# Side-chain replacements in a nanobody designed against a Lacal_2735 family protein

The target was a Lacal_2735 family protein from *Nonlabens*, possibly a single domain of it.

Target sequence: MDSGKEIERVKKQIEIKEKHYTQLISKAFKVAPKDRKWSERLCSIAKELKNEIQQLRIKMEQYQEV

Starting nanobody sequence: QVQLVESGGGLVQAGGSLRLSCAASGYTLNNKPVGWFRQAPGKEREGVAAMDDDGSLTLYADSVKGRFTISRDKGKNTVYLQMDSLKPEDTATYYCAAVLIDSGGNARFQWGQGTQVTVSS

Backbone model:
Amino acid sequence: MDSGKEIERVKKQIEIKEKHYTQLISKAFKVAPKDRKWSERLCSIAKELKNEIQQLRIKMEQYQEV
Amino acid sequence: QVQLVESGGGLVQAGGSLRLSCAASGYTLNNKPVGWFRQAPGKEREGVAAMDDDGSLTLYADSVKGRFTISRDKGKNTVYLQMDSLKPEDTATYYCAAVLIDSGGNARFQWGQGTQVTVSS
């Protein structure tokens, strides 16, 4: 089993998802004054994504334990 | 009862500074996305600054970047907007907002009533 290869795959997933999270929050902020409901929906999606990122970080920490 | 209350607005000369506060009652701001918005008479409300739930991401409108700073004091359940190098075009009613997420994952904005900032030339 190659734990180092799995750790790198999880790191890449986290990086991609963090970029997407930043884009969602930025868009939610920009549209909030004009379309509250759309902004609220973007915030909901961003929260789900942040939860996914947290789960990946927990998974990565488990691989790094001795 | 859940409320957001802004304070710290007033009249200030161009080039001056003000610090706005947004205090919450009935819930904690500590783990919630928060933002500051403003609206001048005859203009659309616009975003000024925002901070996500854990503070890892901050955002600013281009017009205020480098002059305004959003911050949070978790112990006081309060969010701040430090406004430096104020210009007459910063004159507006400033609103605080927080994002509450229910158990179903649905986000809703909670808004304050606003505080007036007037910058004279």

All structures and outcomes described here were computed from predicted models of the binding interface, and none was measured.

## 1. L57N

The replacement L57N, in CDR2, was predicted to be very harmful. Leu57 had rested against target Thr22 and Ile25, whereas the asparagine variant could not be placed reliably on the target. A polar amide was probably a poor substitute for leucine on this largely nonpolar patch. The starting design remained the incumbent.

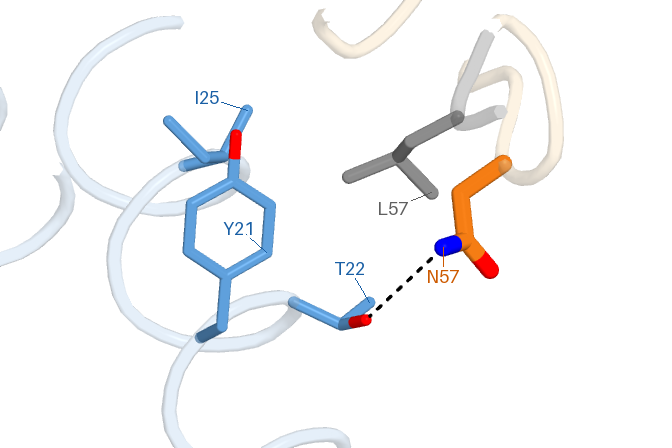
L57N beside target Tyr21, Thr22 and Ile25, with the old side chain in gray, the new one in orange and target residues in blue. These views use one predicted model apiece and draw its polar contacts as dashes; the description keeps to bonds found in a majority of the models.

## 2. L57Y and L59W

Together, the CDR2 replacements L57Y and L59W lowered predicted affinity and were discarded. Tyr57 still met target Thr22 and Ile25. Trp59 kept target Ser26 and Phe29 but exchanged Ile25 for Lys30, while binder Asp52 gained packing against target Tyr21. The rings may have fitted this helical surface less well than the leucines, although neither replacement could be blamed individually.

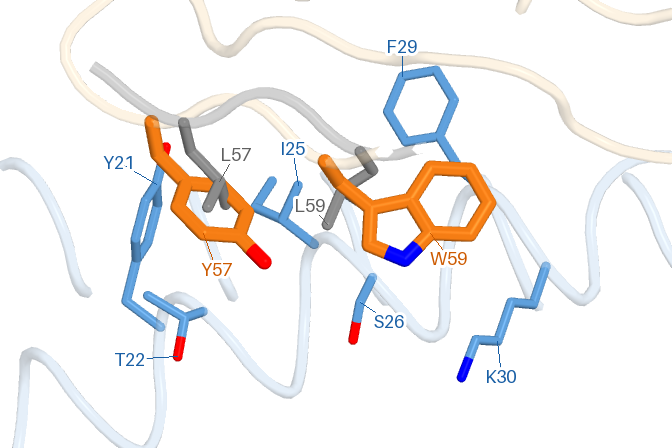
L57Y and L59W with target Tyr21, Thr22, Ile25, Ser26, Phe29 and Lys30.

## 3. D52L

D52L, also in CDR2, was strongly disfavored by the calculation and was not kept. Asp52 had formed a hydrogen bond with target Tyr21 and a salt bridge with target Lys50. Leucine is similar in shape but can make neither interaction, which plausibly explains why the variant yielded no dependable model of the complex.

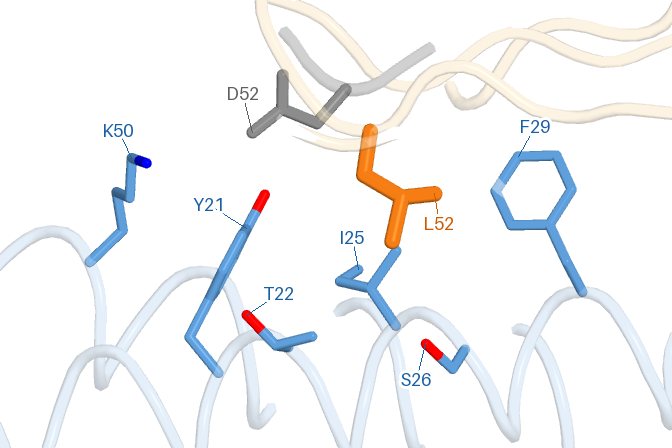
D52L with target Tyr21, Thr22, Ile25, Ser26, Phe29 and Lys50.

## 4. F109L

In CDR3, F109L was predicted to be harmless, and the incumbent stood. Leu109 retained target Ala32, Arg36 and Glu40, including the backbone hydrogen bond to Glu40, but no longer reached Ser39 or Cys43. Binder Asp53 also lost its salt bridge to target Lys47, and binder Trp111 its contact with Arg36. The aromatic ring appeared dispensable here.

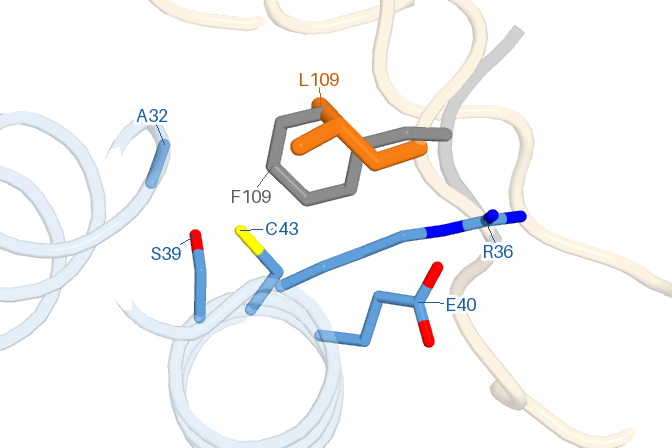
F109L among target Ala32, Arg36, Ser39, Glu40 and Cys43.

## 5. D54E

With D54E in CDR2, predicted binding was weaker, so the aspartate stayed. Glu54 preserved the salt bridge to target Lys50, but binder Asp53 lost its bridge to target Lys47, and binder Phe109 and Trp111 parted from target Arg36. The longer side chain may have shifted the fit, although similar losses had been tolerated in trial 4 and explained the result only weakly.

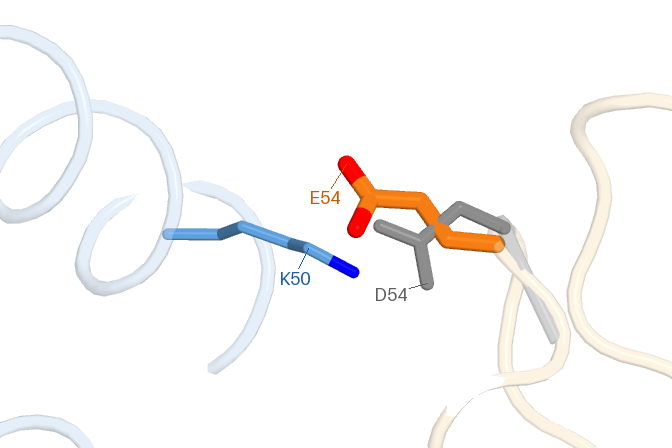
D54E next to target Lys50.

## 6. I101F

The CDR3 replacement I101F raised predicted affinity and was carried forward. Like the isoleucine before it, Phe101 lay against target Lys47, while the salt bridge from binder Asp53 to that lysine disappeared. No new partner accounted for the gain, but a broad ring may have covered the hydrocarbon stem of the lysine more fully.

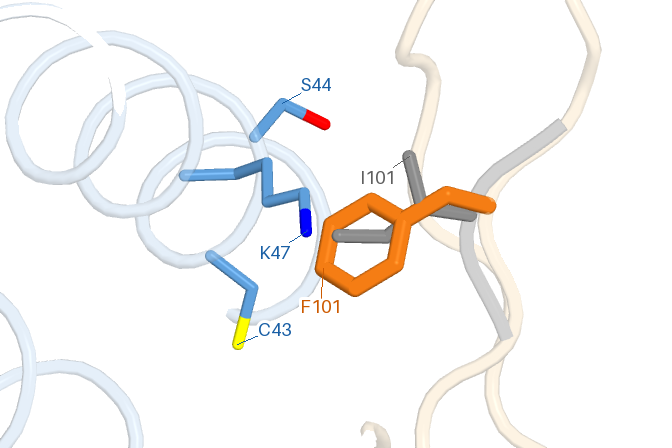
I101F with target Cys43, Ser44 and Lys47.

## 7. R108H

R108H, in CDR3, left predicted binding essentially unchanged and was not adopted. Arg108 had only grazed target Glu40, and histidine did the same. Despite their opposite charges, the arginine and glutamate had formed no salt bridge, so there was probably little to lose.

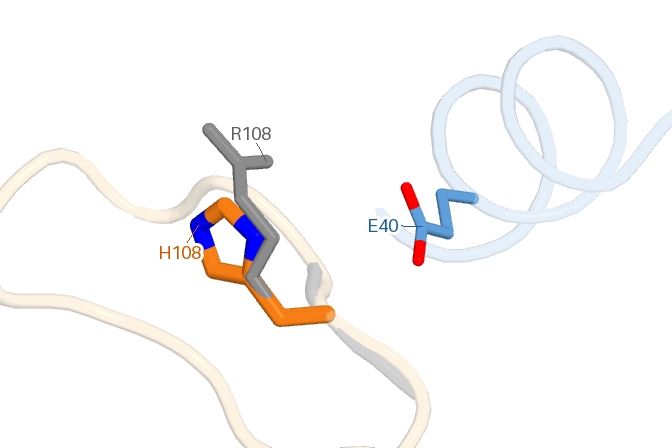
R108H near target Glu40.

## 8. R108F

At the same position, R108F performed on a par with the incumbent in silico, and arginine was retained. Phe108 likewise made only marginal contact with target Glu40. Target Arg36 lost both its packing against binder Phe109 and its proximity to the like-charged framework residue Arg45, changes that may have offset each other.

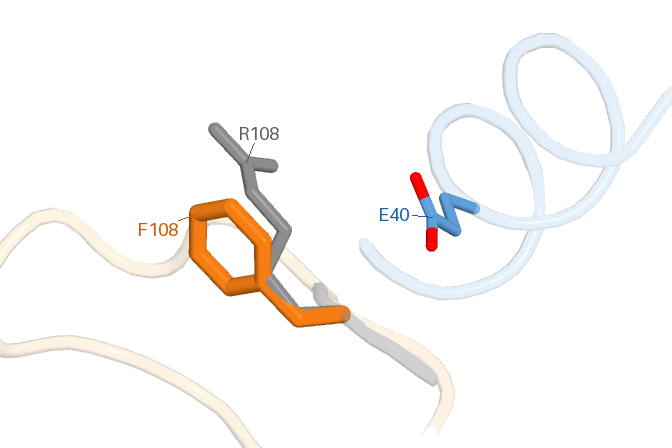
R108F near target Glu40.

## 9. N106R

N106R, in CDR3, was neither favored nor disfavored by the calculation, leaving the incumbent in place. Asparagine and arginine each just brushed target Ser44. The added length and positive charge found no new partner, as might be expected at the margin of an interface.

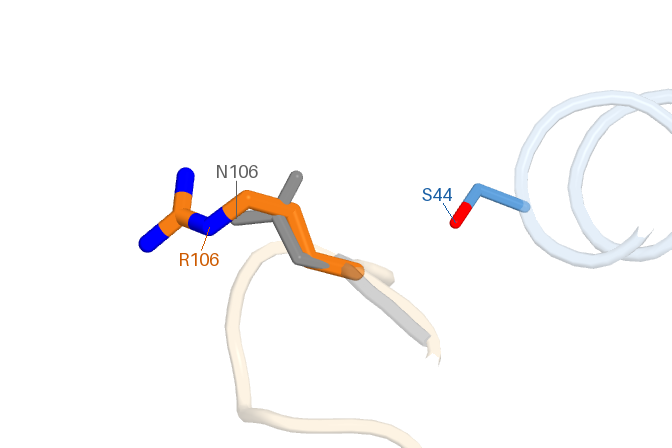
N106R beside target Ser44.

## 10. V99F

The variant carrying V99F in CDR3 outperformed the incumbent in silico and took its place. Val99 had packed only against target Cys43, whereas Phe99 also reached Ala28, Phe29 and Ser39. The ring seemed to fill a largely nonpolar space that valine was too short to occupy.

Nearby contacts rearranged as well. Binder Pro33, Phe101 and Trp111 gained packing against target Phe29, Cys43 and Pro33, respectively. Binder Phe37 lost target Ala32, binder Leu59 lost target Phe29, and binder Arg45 no longer lay close to target Arg36.

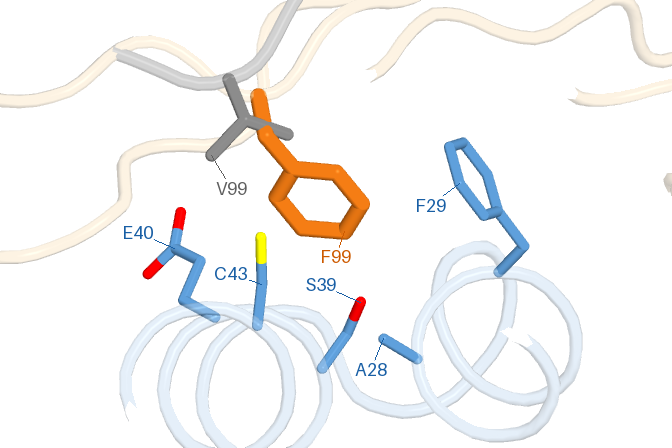
V99F among target Ala28, Phe29, Ser39, Glu40 and Cys43.

## 11. D53S and F101H

Combining D53S in CDR2 with F101H in CDR3 made predicted binding much weaker, and both were dropped. Asp53 had packed against target Lys50 and formed a salt bridge with it, while Phe101 had covered target Cys43 and Lys47. The variant had no trustworthy bound arrangement. Serine removed a charge and histidine made the ring smaller and more polar, so either or both could have been responsible.

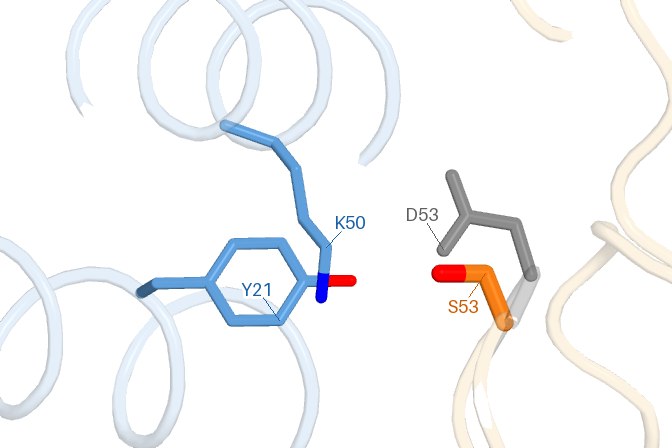
D53S with target Tyr21 and Lys50.

## 12. F109V

After F109V in CDR3, predicted affinity was about the same, and the incumbent was kept. Phe109 had by now been resting on target Ala32 and Glu40. Val109 met Arg36 and Glu40 and preserved the backbone hydrogen bond to the latter. Binder framework residues Phe37 and Trp111 picked up target Ala32, perhaps compensating for the smaller side chain.

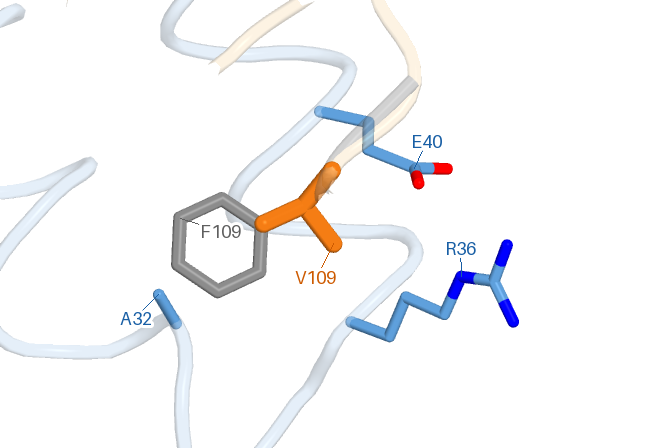
F109V with target Ala32, Arg36 and Glu40.

## 13. V34F and F109K

V34F in CDR1 and F109K in CDR3 were jointly predicted to be very harmful and were rejected. Val34 had scarcely reached target Phe29, while Phe109 had lain against target Ala32 and Glu40. No reliable complex emerged, leaving the cause uncertain. The ring at position 34 may have crowded the nanobody's own fold, or the lysine may have brought an unwelcome charge near target Ala32 and Arg36.

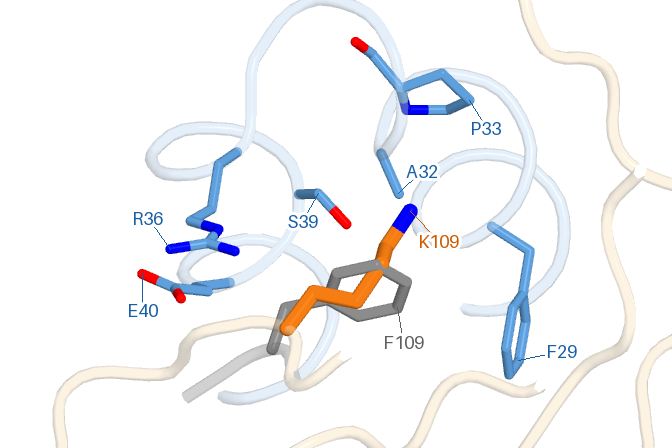
F109K, laid onto the earlier design's pose, with target Phe29, Ala32, Pro33, Arg36, Ser39 and Glu40.

## 14. R108D and F109L

The CDR3 pair R108D and F109L was favored by the calculation, and both entered the incumbent. Leu109 kept target Ala32, Glu40 and the backbone hydrogen bond, and added Arg36. Binder Phe37 and Trp111 also gained contact with target Ala32. Asp108, however, sat close to the like-charged target Glu40, an ordinarily unfavorable arrangement that did not explain the gain.

Closer packing around Ala32 was one possible reason. Yet F109L alone had been neutral in the starting design, and R108D was never tried alone, so neither could be given the credit.

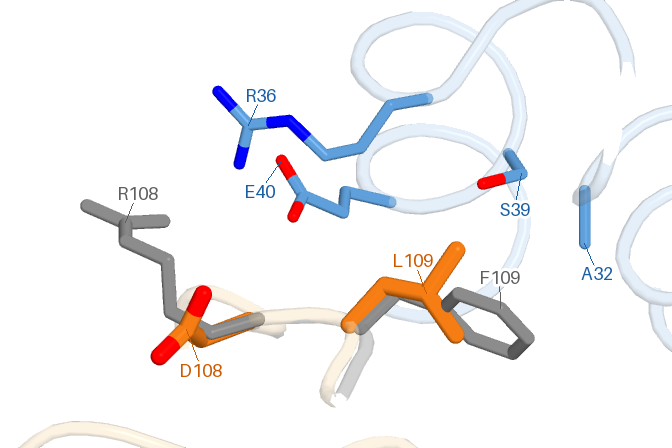
R108D and F109L with target Ala32, Arg36, Ser39 and Glu40.

## 15. F99V

F99V, which restored the original CDR3 residue, underperformed in silico, and Phe99 stayed. The ring had spanned target Ala28, Phe29, Ser39, Glu40 and Cys43, of which valine held only Cys43. Binder Pro33 and Ala107 lost target Phe29 and Cys43, respectively. Binder Leu59 recovered target Ile25 and Phe29, and binder Gly105 its backbone hydrogen bond to target Ser44, but these apparently did not make up for the ring.

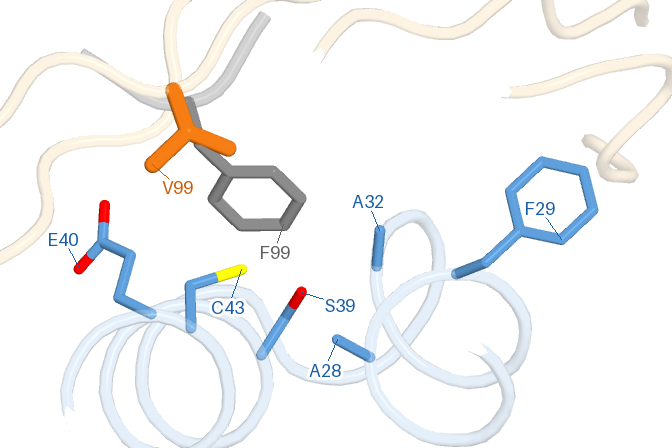
F99V among target Ala28, Phe29, Ala32, Ser39, Glu40 and Cys43.

## 16. F99I

With F99I, predicted affinity was lower than that of the incumbent, which was retained. Isoleucine also reached only target Cys43, and binder Pro33 and Ala107 lost the same contacts as in trial 15. Binder Leu59 again recovered target Ile25 and Phe29, and binder Ser56 gained a hydrogen bond to target Lys50. Hydrophobicity alone thus seemed insufficient at position 99 without the reach or flat shape of a ring.

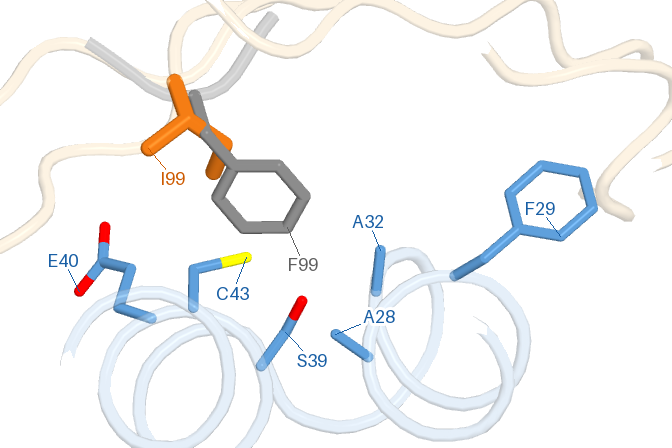
F99I among target Ala28, Phe29, Ala32, Ser39, Glu40 and Cys43.

## 17. A50E and S56D

Introduced together in CDR2, A50E and S56D greatly weakened predicted binding and were not kept. Ala50 had sat against target Phe29, and Ser56 at the fringe of target Lys50. The variant's position on the target could not be established. Forcing a larger, charged glutamate against Phe29 was a plausible cause, although its effect could not be separated from that of Asp56.

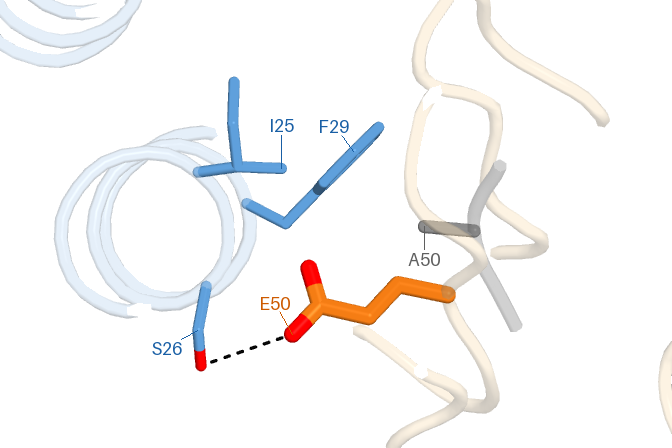
A50E with target Ile25, Ser26 and Phe29.

## The final design and the preferences of the target

The best design was that of trial 14, which carried V99F, I101F, R108D and F109L. Its predicted binding was far stronger than that of the starting nanobody, and its interface was modelled with confidence.

Final sequence: QVQLVESGGGLVQAGGSLRLSCAASGYTLNNKPVGWFRQAPGKEREGVAAMDDDGSLTLYADSVKGRFTISRDKGKNTVYLQMDSLKPEDTATYYCAAFLFDSGGNADLQWGQGTQVTVSS

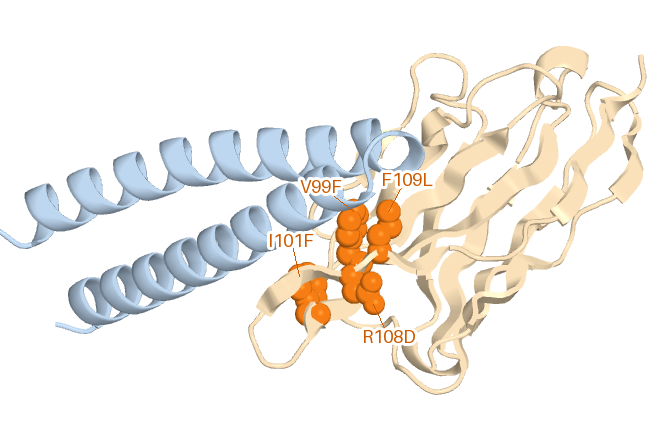
The whole final complex, with the target in pale blue, the binder in pale orange and the side chains that differ from the start as orange spheres.

On this helical surface, the predictions favored aromatic packing from CDR3. The best-supported choice was phenylalanine at binder position 99, reaching from target Ala28 and Phe29 to Cys43, where valine and isoleucine fell short. Phenylalanine was also preferred to isoleucine at position 101, against target Lys47. Position 109 accepted phenylalanine, leucine or valine, each keeping the backbone hydrogen bond to target Glu40, and the peripheral positions 106 and 108 tolerated the replacements tried.

In CDR2, the predictions favored leucine at position 57, against target Thr22 and Ile25, and aspartates around target Lys50, with direct support at positions 52 and 54 and only paired evidence at 53. Binder framework residues Phe37, Glu44, Arg45 and Trp111 contacted the target between Phe29 and Lys34 but were never varied.

The calculations argued against a polar amide at position 57, a nonpolar residue at 52 and a longer acid at 54. Less certainly, because the replacements came in pairs, they also discouraged bulky rings at 34, 57 and 59, histidine at 101, and new charges at 50, 56 and 109.